Student: The target is an archaeal tRNA-(Guanine-N1)-methyltransferase, possibly just one domain of it.

Target sequence: MVSWVFAINENELADGEKKPLLLEGNAILLVRQEGNFYAMSNKCPHMGCPFSKGTLKGFIVKCPCHDWEFDIRNGEFLAASEIKDTVYGTKVSDGQVFVNMKGDL

Starting binder: SLEREVREIRLKLAKTAKSRDEAMRALSSIEEERIREVKEAGGEDAEEEIERIKEAFQGQMIQLWRYYKRKAENQ

Backbone model:
């Protein structure tokens, strides 16, 4: 099942930028990198700290609280890939970015 | 060593905590306190010591997560 929810207009986020969103009551981090959009839970799986307050280098977001690093493309913790943040599908339609709130898995 | 010390803390938490979340929160709280103490001391090597603390606790947090995963699979 899919649930495409409008997030932002495409021109509201530049490459290398990240933005926290609240979509259907879920804290979402939306990232644009290398022309693509990536969506994941804004709550770090470790202790729930907001990734939006962390740093982004390439495809790796670093949690601000304990510096755990996750790949935004698959949600995996770099030090132990079985620990994952929830990732969401994205699409662009008519200049608008949508997030599939069904989640990854 | 720091790694051994943190491992012993993890093992004690695994035996006494009522849940994974309680154990993880407790271990994280100890890490935060140690980092705070190093920052307050303000030594020349504070950044390096903080990195060693973070690395040691990350390793043990991963082991704690794996422990509870195995425990759930065996029930």
């Amino acid at each position: 099942m899919v649930s495409w929810v409008f997030a932002i207009n495409e021109n509201e986020l530049a490459d290398g930028e990240k933005k926290p969103l609240l979509l259907e009551g879920n804290a979402i981090l939306l990232v644009r990198q290398e022309g693509n959009f990536y969506a994941m839970s804004n709550k770090c799986p470790h202790m729930g700290c907001p990734f939006s307050k962390g740093t982004l280098k390439g495809f790796i977001v670093k949690c601000p609280c304990h510096d755990w690093e996750f790949d935004i493309r698959n949600g995996e913790f770099l030090a132990a890939s079985e620990i994952k943040d929830t990732v969401y599908g994205t699409k662009v339609s008519d200049g608008q970015v949508f997030v599939n709130m069904k989640g990854d898995l | 060593s720091l790694e051994r010390e943190v491992r012993e803390i993890r093992l004690k938490l695994a035996k006494t905590a009522k849940s994974r979340d309680e154990a993880m929160r407790a271990l994280s709280s100890i890490e935060e306190e140690r980092i705070r103490e190093v920052k307050e001391a303000g030594g020349e090597d504070a950044e390096e010591e903080i990195e060693r603390i973070k690395e040691a606790f990350q390793g043990q947090m991963i082991q704690l997560w794996r422990y509870y995963k195995r425990k759930a699979e065996n029930q």

Tutor: Every structure and binding effect we discuss is computed rather than measured.

Student: The first round makes S28→E and E31→Q in binder helix 2. S28 rests on target M47 and hydrogen-bonds to H66, which E31 only grazes. What would you expect?

Tutor: Weaker predicted binding. E28 still bonds to target H66 but leaves M47, Q31 finds no lasting partner, and binder E32 loses its bond to H66. The longer glutamate may crowd these loops, though the edits can't be separated.

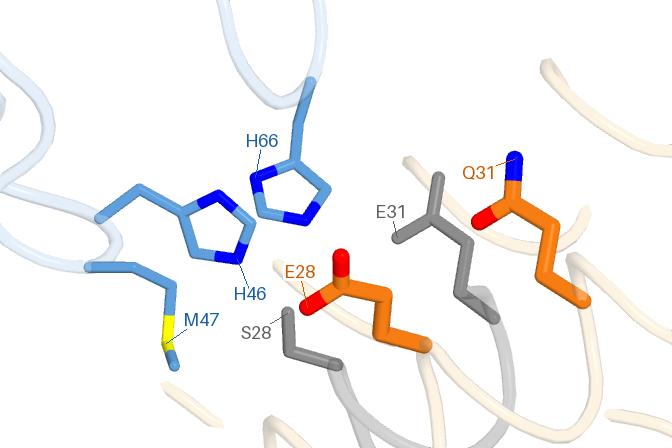
S28→E and E31→Q near target H46, M47 and H66, with old side chains gray, new ones orange and target residues blue. Each close-up shows one of several predicted models, with close polar atoms joined by dashes; a bond that most other predictions lack is treated as absent in the text.

Student: In binder helix 3, K54 forms a salt bridge with target D67, and I62 nestles against F77, A79 and A80. Do K54→Y and I62→L reduce affinity?

Tutor: Yes, predicted affinity falls sharply, and no reliable bound arrangement emerges. Tyrosine gives up the positive charge and leucine branches differently, so either could be responsible.

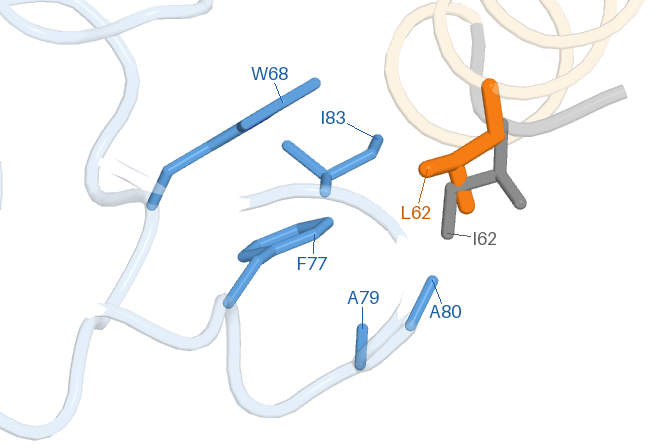
I62→L beside target W68, F77, A79, A80 and I83.

Student: Binder W65 lies against the target loop residues E82 and I83. Imagine a version differing only by W65→Y. How would its affinity compare?

Tutor: It is predicted to be comparable, so the starting binder remains the parent sequence. Y65 keeps I83 and lets go of E82, suggesting that a smaller aromatic ring suffices here.

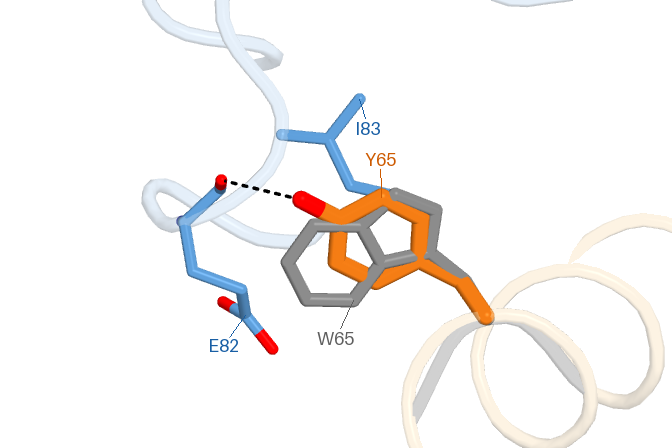
W65→Y beside target E82 and I83.

Student: Binder Q58 sits against target W68 and F77. Tell me plainly whether Q58→D helps or harms, paired with W65→F at the E82 and I83 contact.

Tutor: The pair harms predicted binding. D58 hydrogen-bonds to target W68 but no longer reaches F77, and F65 holds only I83. Binder S28 and E32 also lose their bonds to H66. A short, charged side chain may cover the aromatic patch poorly.

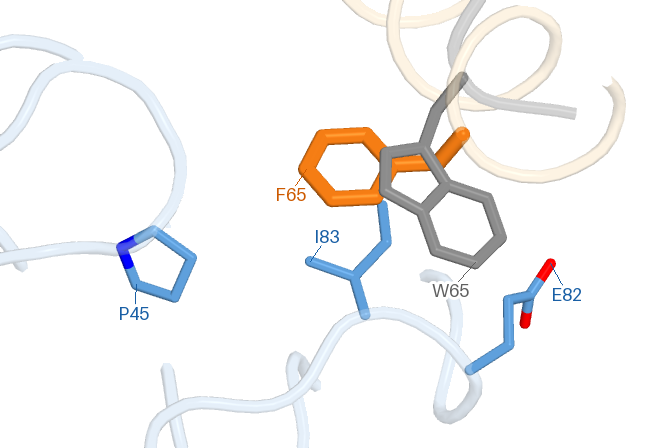
W65→F near target P45, E82 and I83.

Student: Binder M24 leans on target H46 and M47, while binder E51 sits near the similarly charged target D67. Does combining M24→F and E51→Q weaken binding?

Tutor: No, predicted binding looks unaffected, and the parent sequence stays. F24 only skims H46 and M47, Q51 has no regular partner, and binder S28 loses its bond to H66. Relief of repulsion may offset the lost contacts, or neither position may matter much.

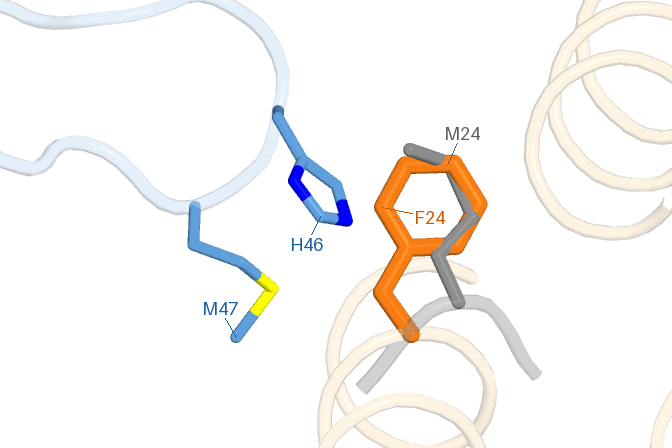
M24→F beside target H46 and M47.

Student: Binder R25 just brushes target M47, and E32 lies against H66 and hydrogen-bonds to it. If the parent sequence acquires R25→I and E32→Q, which way does binding move?

Tutor: Downward, in the prediction. I25 settles on target M47, but Q32 disengages, and binder I62 trades A79 for I83. The new hydrophobic contact perhaps fails to make up for losing glutamate beside the histidine.

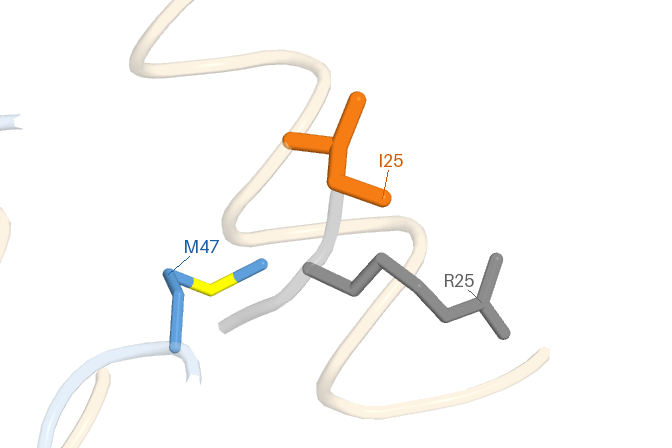
R25→I beside target M47.

Student: What would you expect from S28→G with W65→F? The serine touches target M47 and bonds to H66, and the tryptophan covers E82 and I83.

Tutor: Stronger predicted binding, making this the parent sequence. G28 hardly reaches target M47, F65 keeps I83, and binder I62 slips off A79. These thinner contacts don't explain the gain. Glycine might let helix 2 sit closer, but neither edit can take the credit alone.

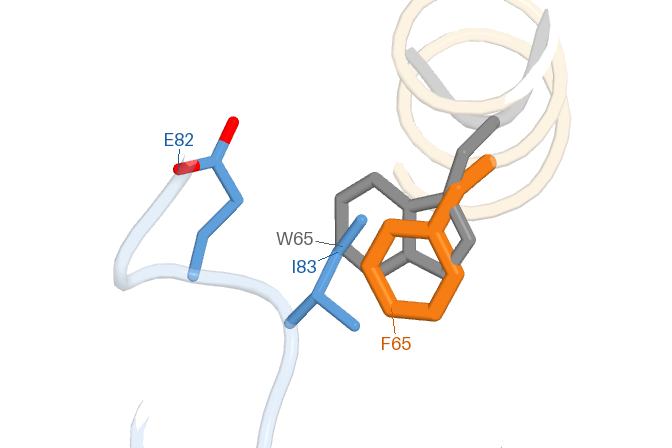
W65→F beside target E82 and I83.

Student: Binder E31 now rests against target H66, and F65 against I83. Do E31→V and F65→I reduce affinity?

Tutor: Yes, the predicted drop is large, with no dependable placement of the binder. Valine removes a carboxylate beside a histidine, and isoleucine removes a flat ring. Both also favor helices less, so several causes are plausible.

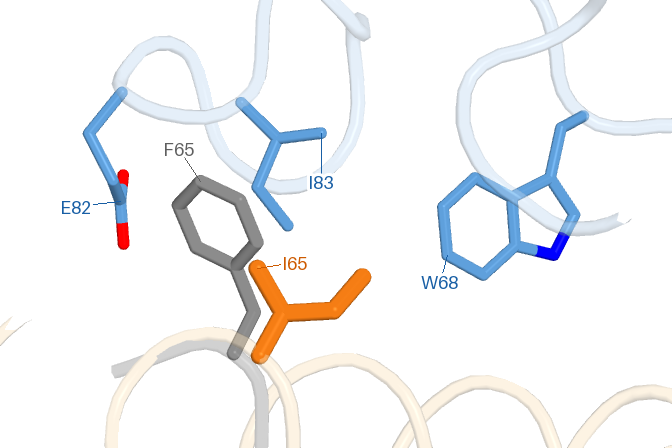
F65→I near target W68, E82 and I83.

Student: Binder S29 makes glancing contact with target M47, and E32 lies against H66. Imagine the parent sequence with only S29→A and E32→K changed. How would affinity compare?

Tutor: Predicted affinity is much lower. Neither new residue keeps hold of the target. Charge reversal is the likelier culprit, since lysine can't accept a hydrogen bond from histidine as glutamate can, though S29→A may contribute.

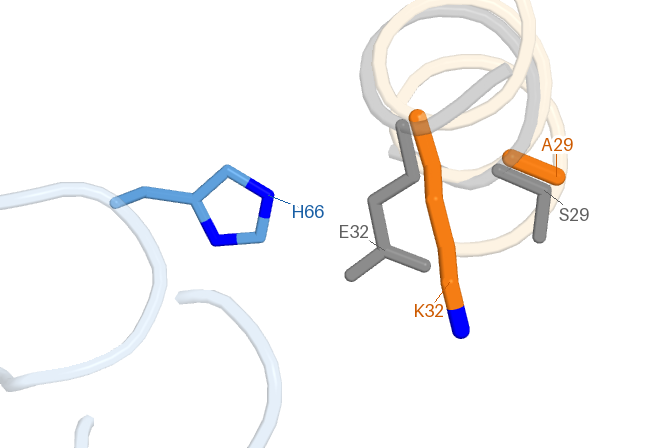
E32→K and S29→A near target H66.

Student: Binder E31 touches target H66, and Q58 touches W68 and F77. Do E31→D and Q58→E help or harm?

Tutor: They harm predicted binding badly, leaving no trustworthy model of the complex. Aspartate keeps the charge but shortens the reach, while glutamate keeps roughly the shape but adds charge against aromatic rings. Either might matter, and both acidic replacements at 58 have now appeared in poorer designs.

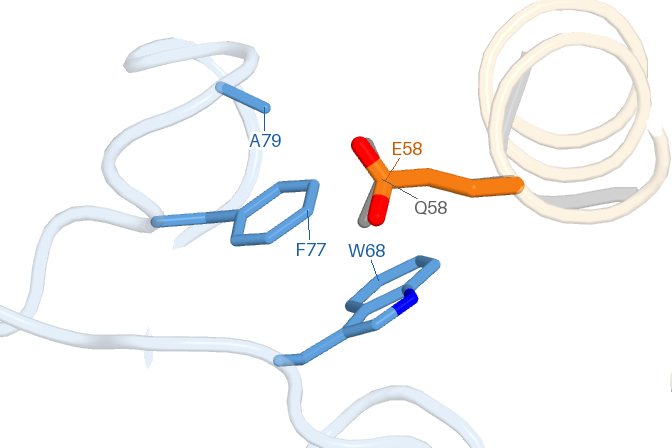
Q58→E beside target W68, F77 and A79.

Student: Binder F65 contacts target I83, and R66 forms a salt bridge with E82. Does making F65→I and R66→L weaken binding?

Tutor: Yes, it is predicted to. I65 touches target W68 and I83, and L66 lies against E82 but can't pair with its charge. Binder E31 and E32 also come away from H66. The missing salt bridge may matter, although isoleucine at 65 has now featured in both this decline and an earlier one.

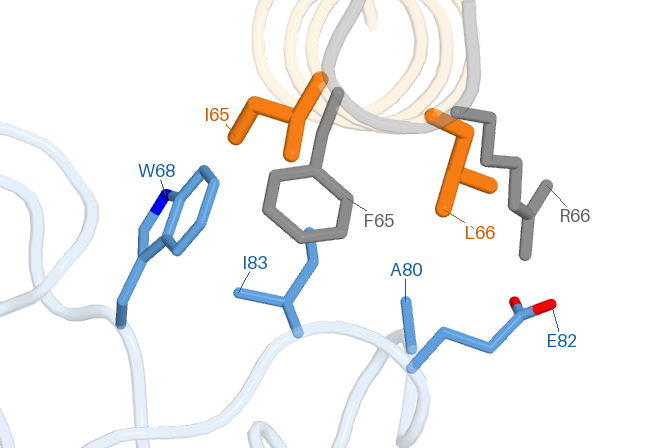
F65→I and R66→L near target W68, A80, E82 and I83.

Student: Binder G28 scarcely meets target M47, and M61 sits against H46 and W68. If the parent sequence acquires G28→A and M61→F, where does binding go?

Tutor: Upward, according to the prediction, and both edits carry forward. A28 rests on target M47, while F61 adds I83 to H46 and W68. Binder E31 gains a hydrogen bond to H46, E32 reaches M47 and I62 regains A79, although M24 leaves H46. The rigid ring plausibly fills the space between those target residues better than methionine.

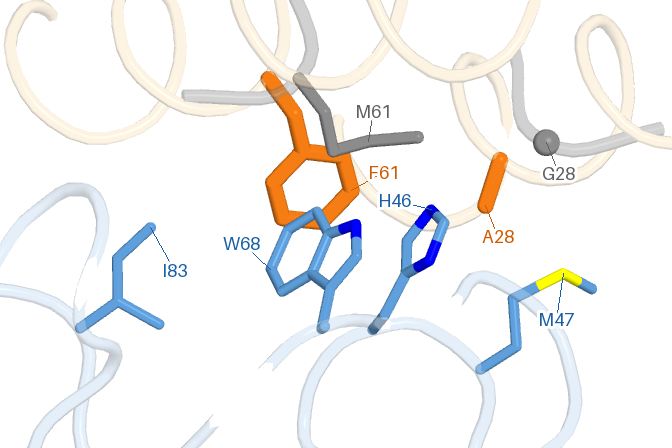
M61→F and G28→A among target H46, M47, W68 and I83.

Student: Binder E32 now lies against target M47 and H66, with a hydrogen bond to H66. What would you expect from E32→A alone?

Tutor: Expect much weaker binding. A32 has no lasting contact, binder E31 loses its bond to target H46, K54 leaves H66, and K69 leaves E82. This lone edit suggests that the glutamate helps seat the wider interface, which fits the earlier declines involving glutamine and lysine here.

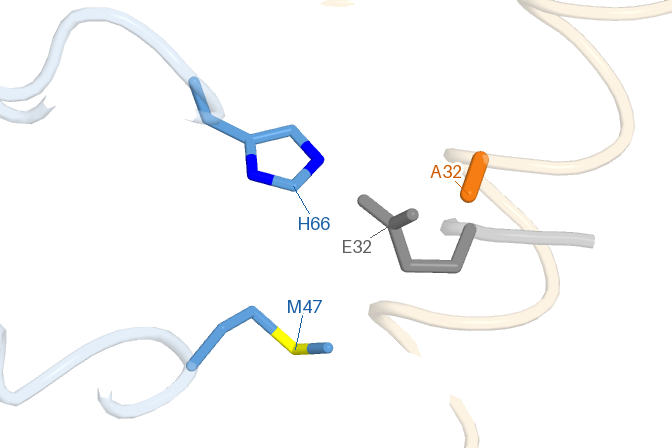
E32→A beside target M47 and H66.

Student: Binder A28 rests on target M47. Does A28→G reduce affinity?

Tutor: No, predicted affinity increases, and this becomes the parent sequence. G28 only skims target H46 and M47, binder E32 loses its bond to H66, and K69 leaves E82, so the contacts don't account for it. Perhaps even a methyl group crowds this spot. The design now differs from the round seven winner only by M61→F, which credits that ring with a gain of its own.

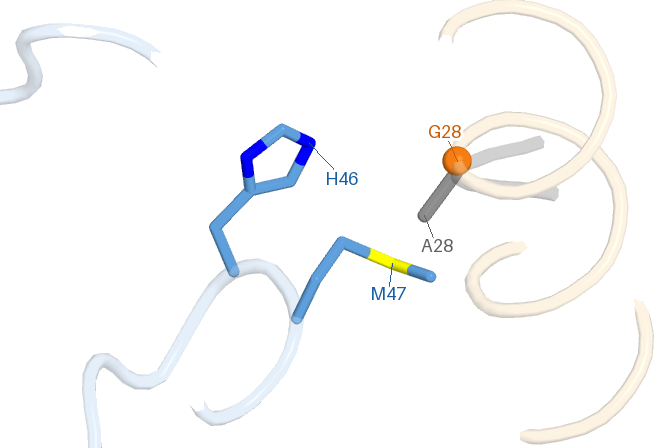
A28→G beside target H46 and M47.

Student: Binder G28 sits lightly by target H46 and M47, and F61 contacts H46, W68 and I83. Imagine G28→S with F61→W. How would affinity compare?

Tutor: It is predicted to be lower than that of the parent sequence. S28 bonds to target H46 and touches M47, W61 keeps the same partners, and binder E32 regains its bond to H66, though R66 lies less snugly against E82. Added bulk at either position may outweigh the new hydrogen bonds.

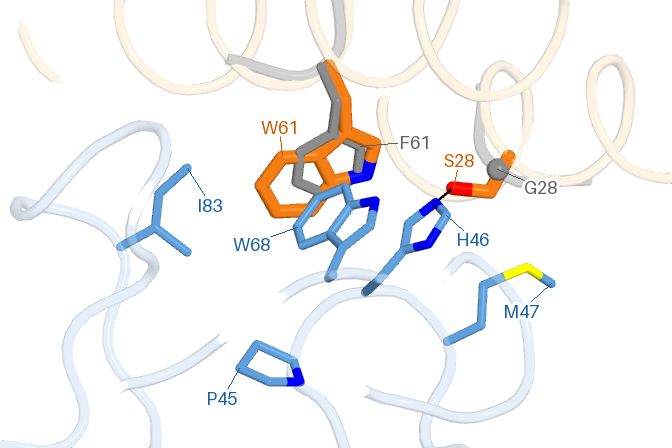
F61→W and G28→S near target P45, H46, M47, W68 and I83.

Student: Binder Q58 lies on target W68 and F77, and F61 spans H46, W68 and I83. Tell me plainly whether Q58→F with F61→T helps or harms.

Tutor: It does great harm to predicted binding. F58 adds target A79, but T61 retains only W68. Binder E31 loses both H46 and H66, and K54 leaves H66. Threonine is probably too small for this space, and a ring at 58 doesn't appear to compensate, though its own effect is unknown.

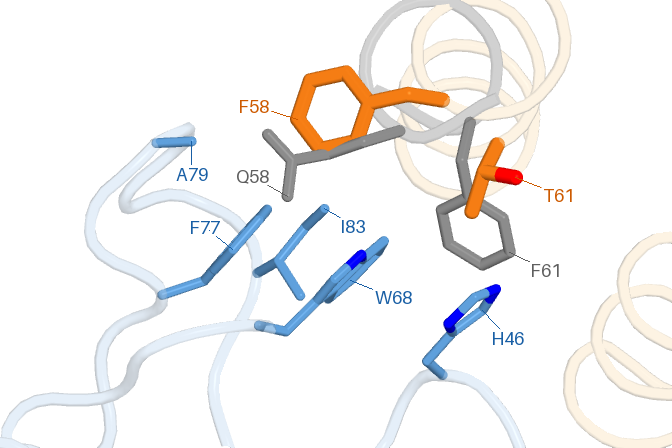
Q58→F and F61→T among target H46, W68, F77, A79 and I83.

Student: Which design is best overall, and what does this target want?

Tutor: The best comes from round fourteen and carries S28→G, M61→F and W65→F. It is predicted to bind far better than the start, with a confidently modelled interface.

Final binder: SLEREVREIRLKLAKTAKSRDEAMRALGSIEEERIREVKEAGGEDAEEEIERIKEAFQGQFIQLFRYYKRKAENQ

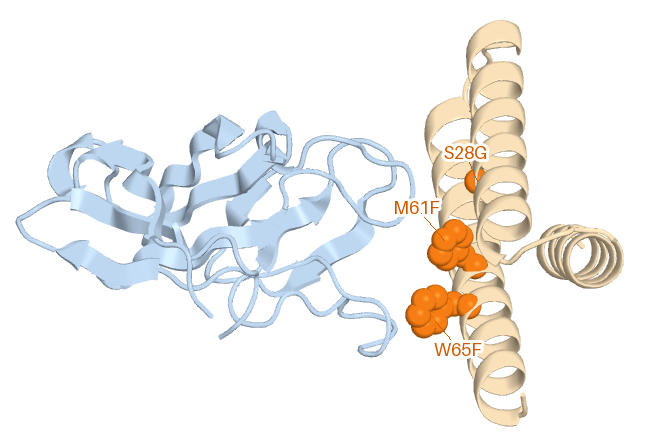
The whole final complex, with the target pale blue, the binder pale orange and side chains that differ from the start as orange spheres.

Tutor: On binder helix 3, the predictions favor phenylalanine at 61, between target H46, the strand residue W68 and I83. Position 65 seems to suit an aromatic ring against I83, with tryptophan's size unnecessary. They also favor keeping neutral Q58 on target W68 and F77, I62 on F77, A79 and A80, and positive K54 and R66 opposite D67 and E82, although these were only changed in pairs.

On helix 2, they favor glycine at 28, facing the target's H46 and M47 loop, and glutamates at 31 and 32 near H46 and H66. The evidence is firmest for G28, E32 and F61. The edits to avoid are added bulk at 28, loss of glutamate at 32 and, less certainly, acids at 58, threonine or tryptophan at 61 and isoleucine at 65. Throughout, the predictions seem to reward overall fit more than extra hydrogen bonds.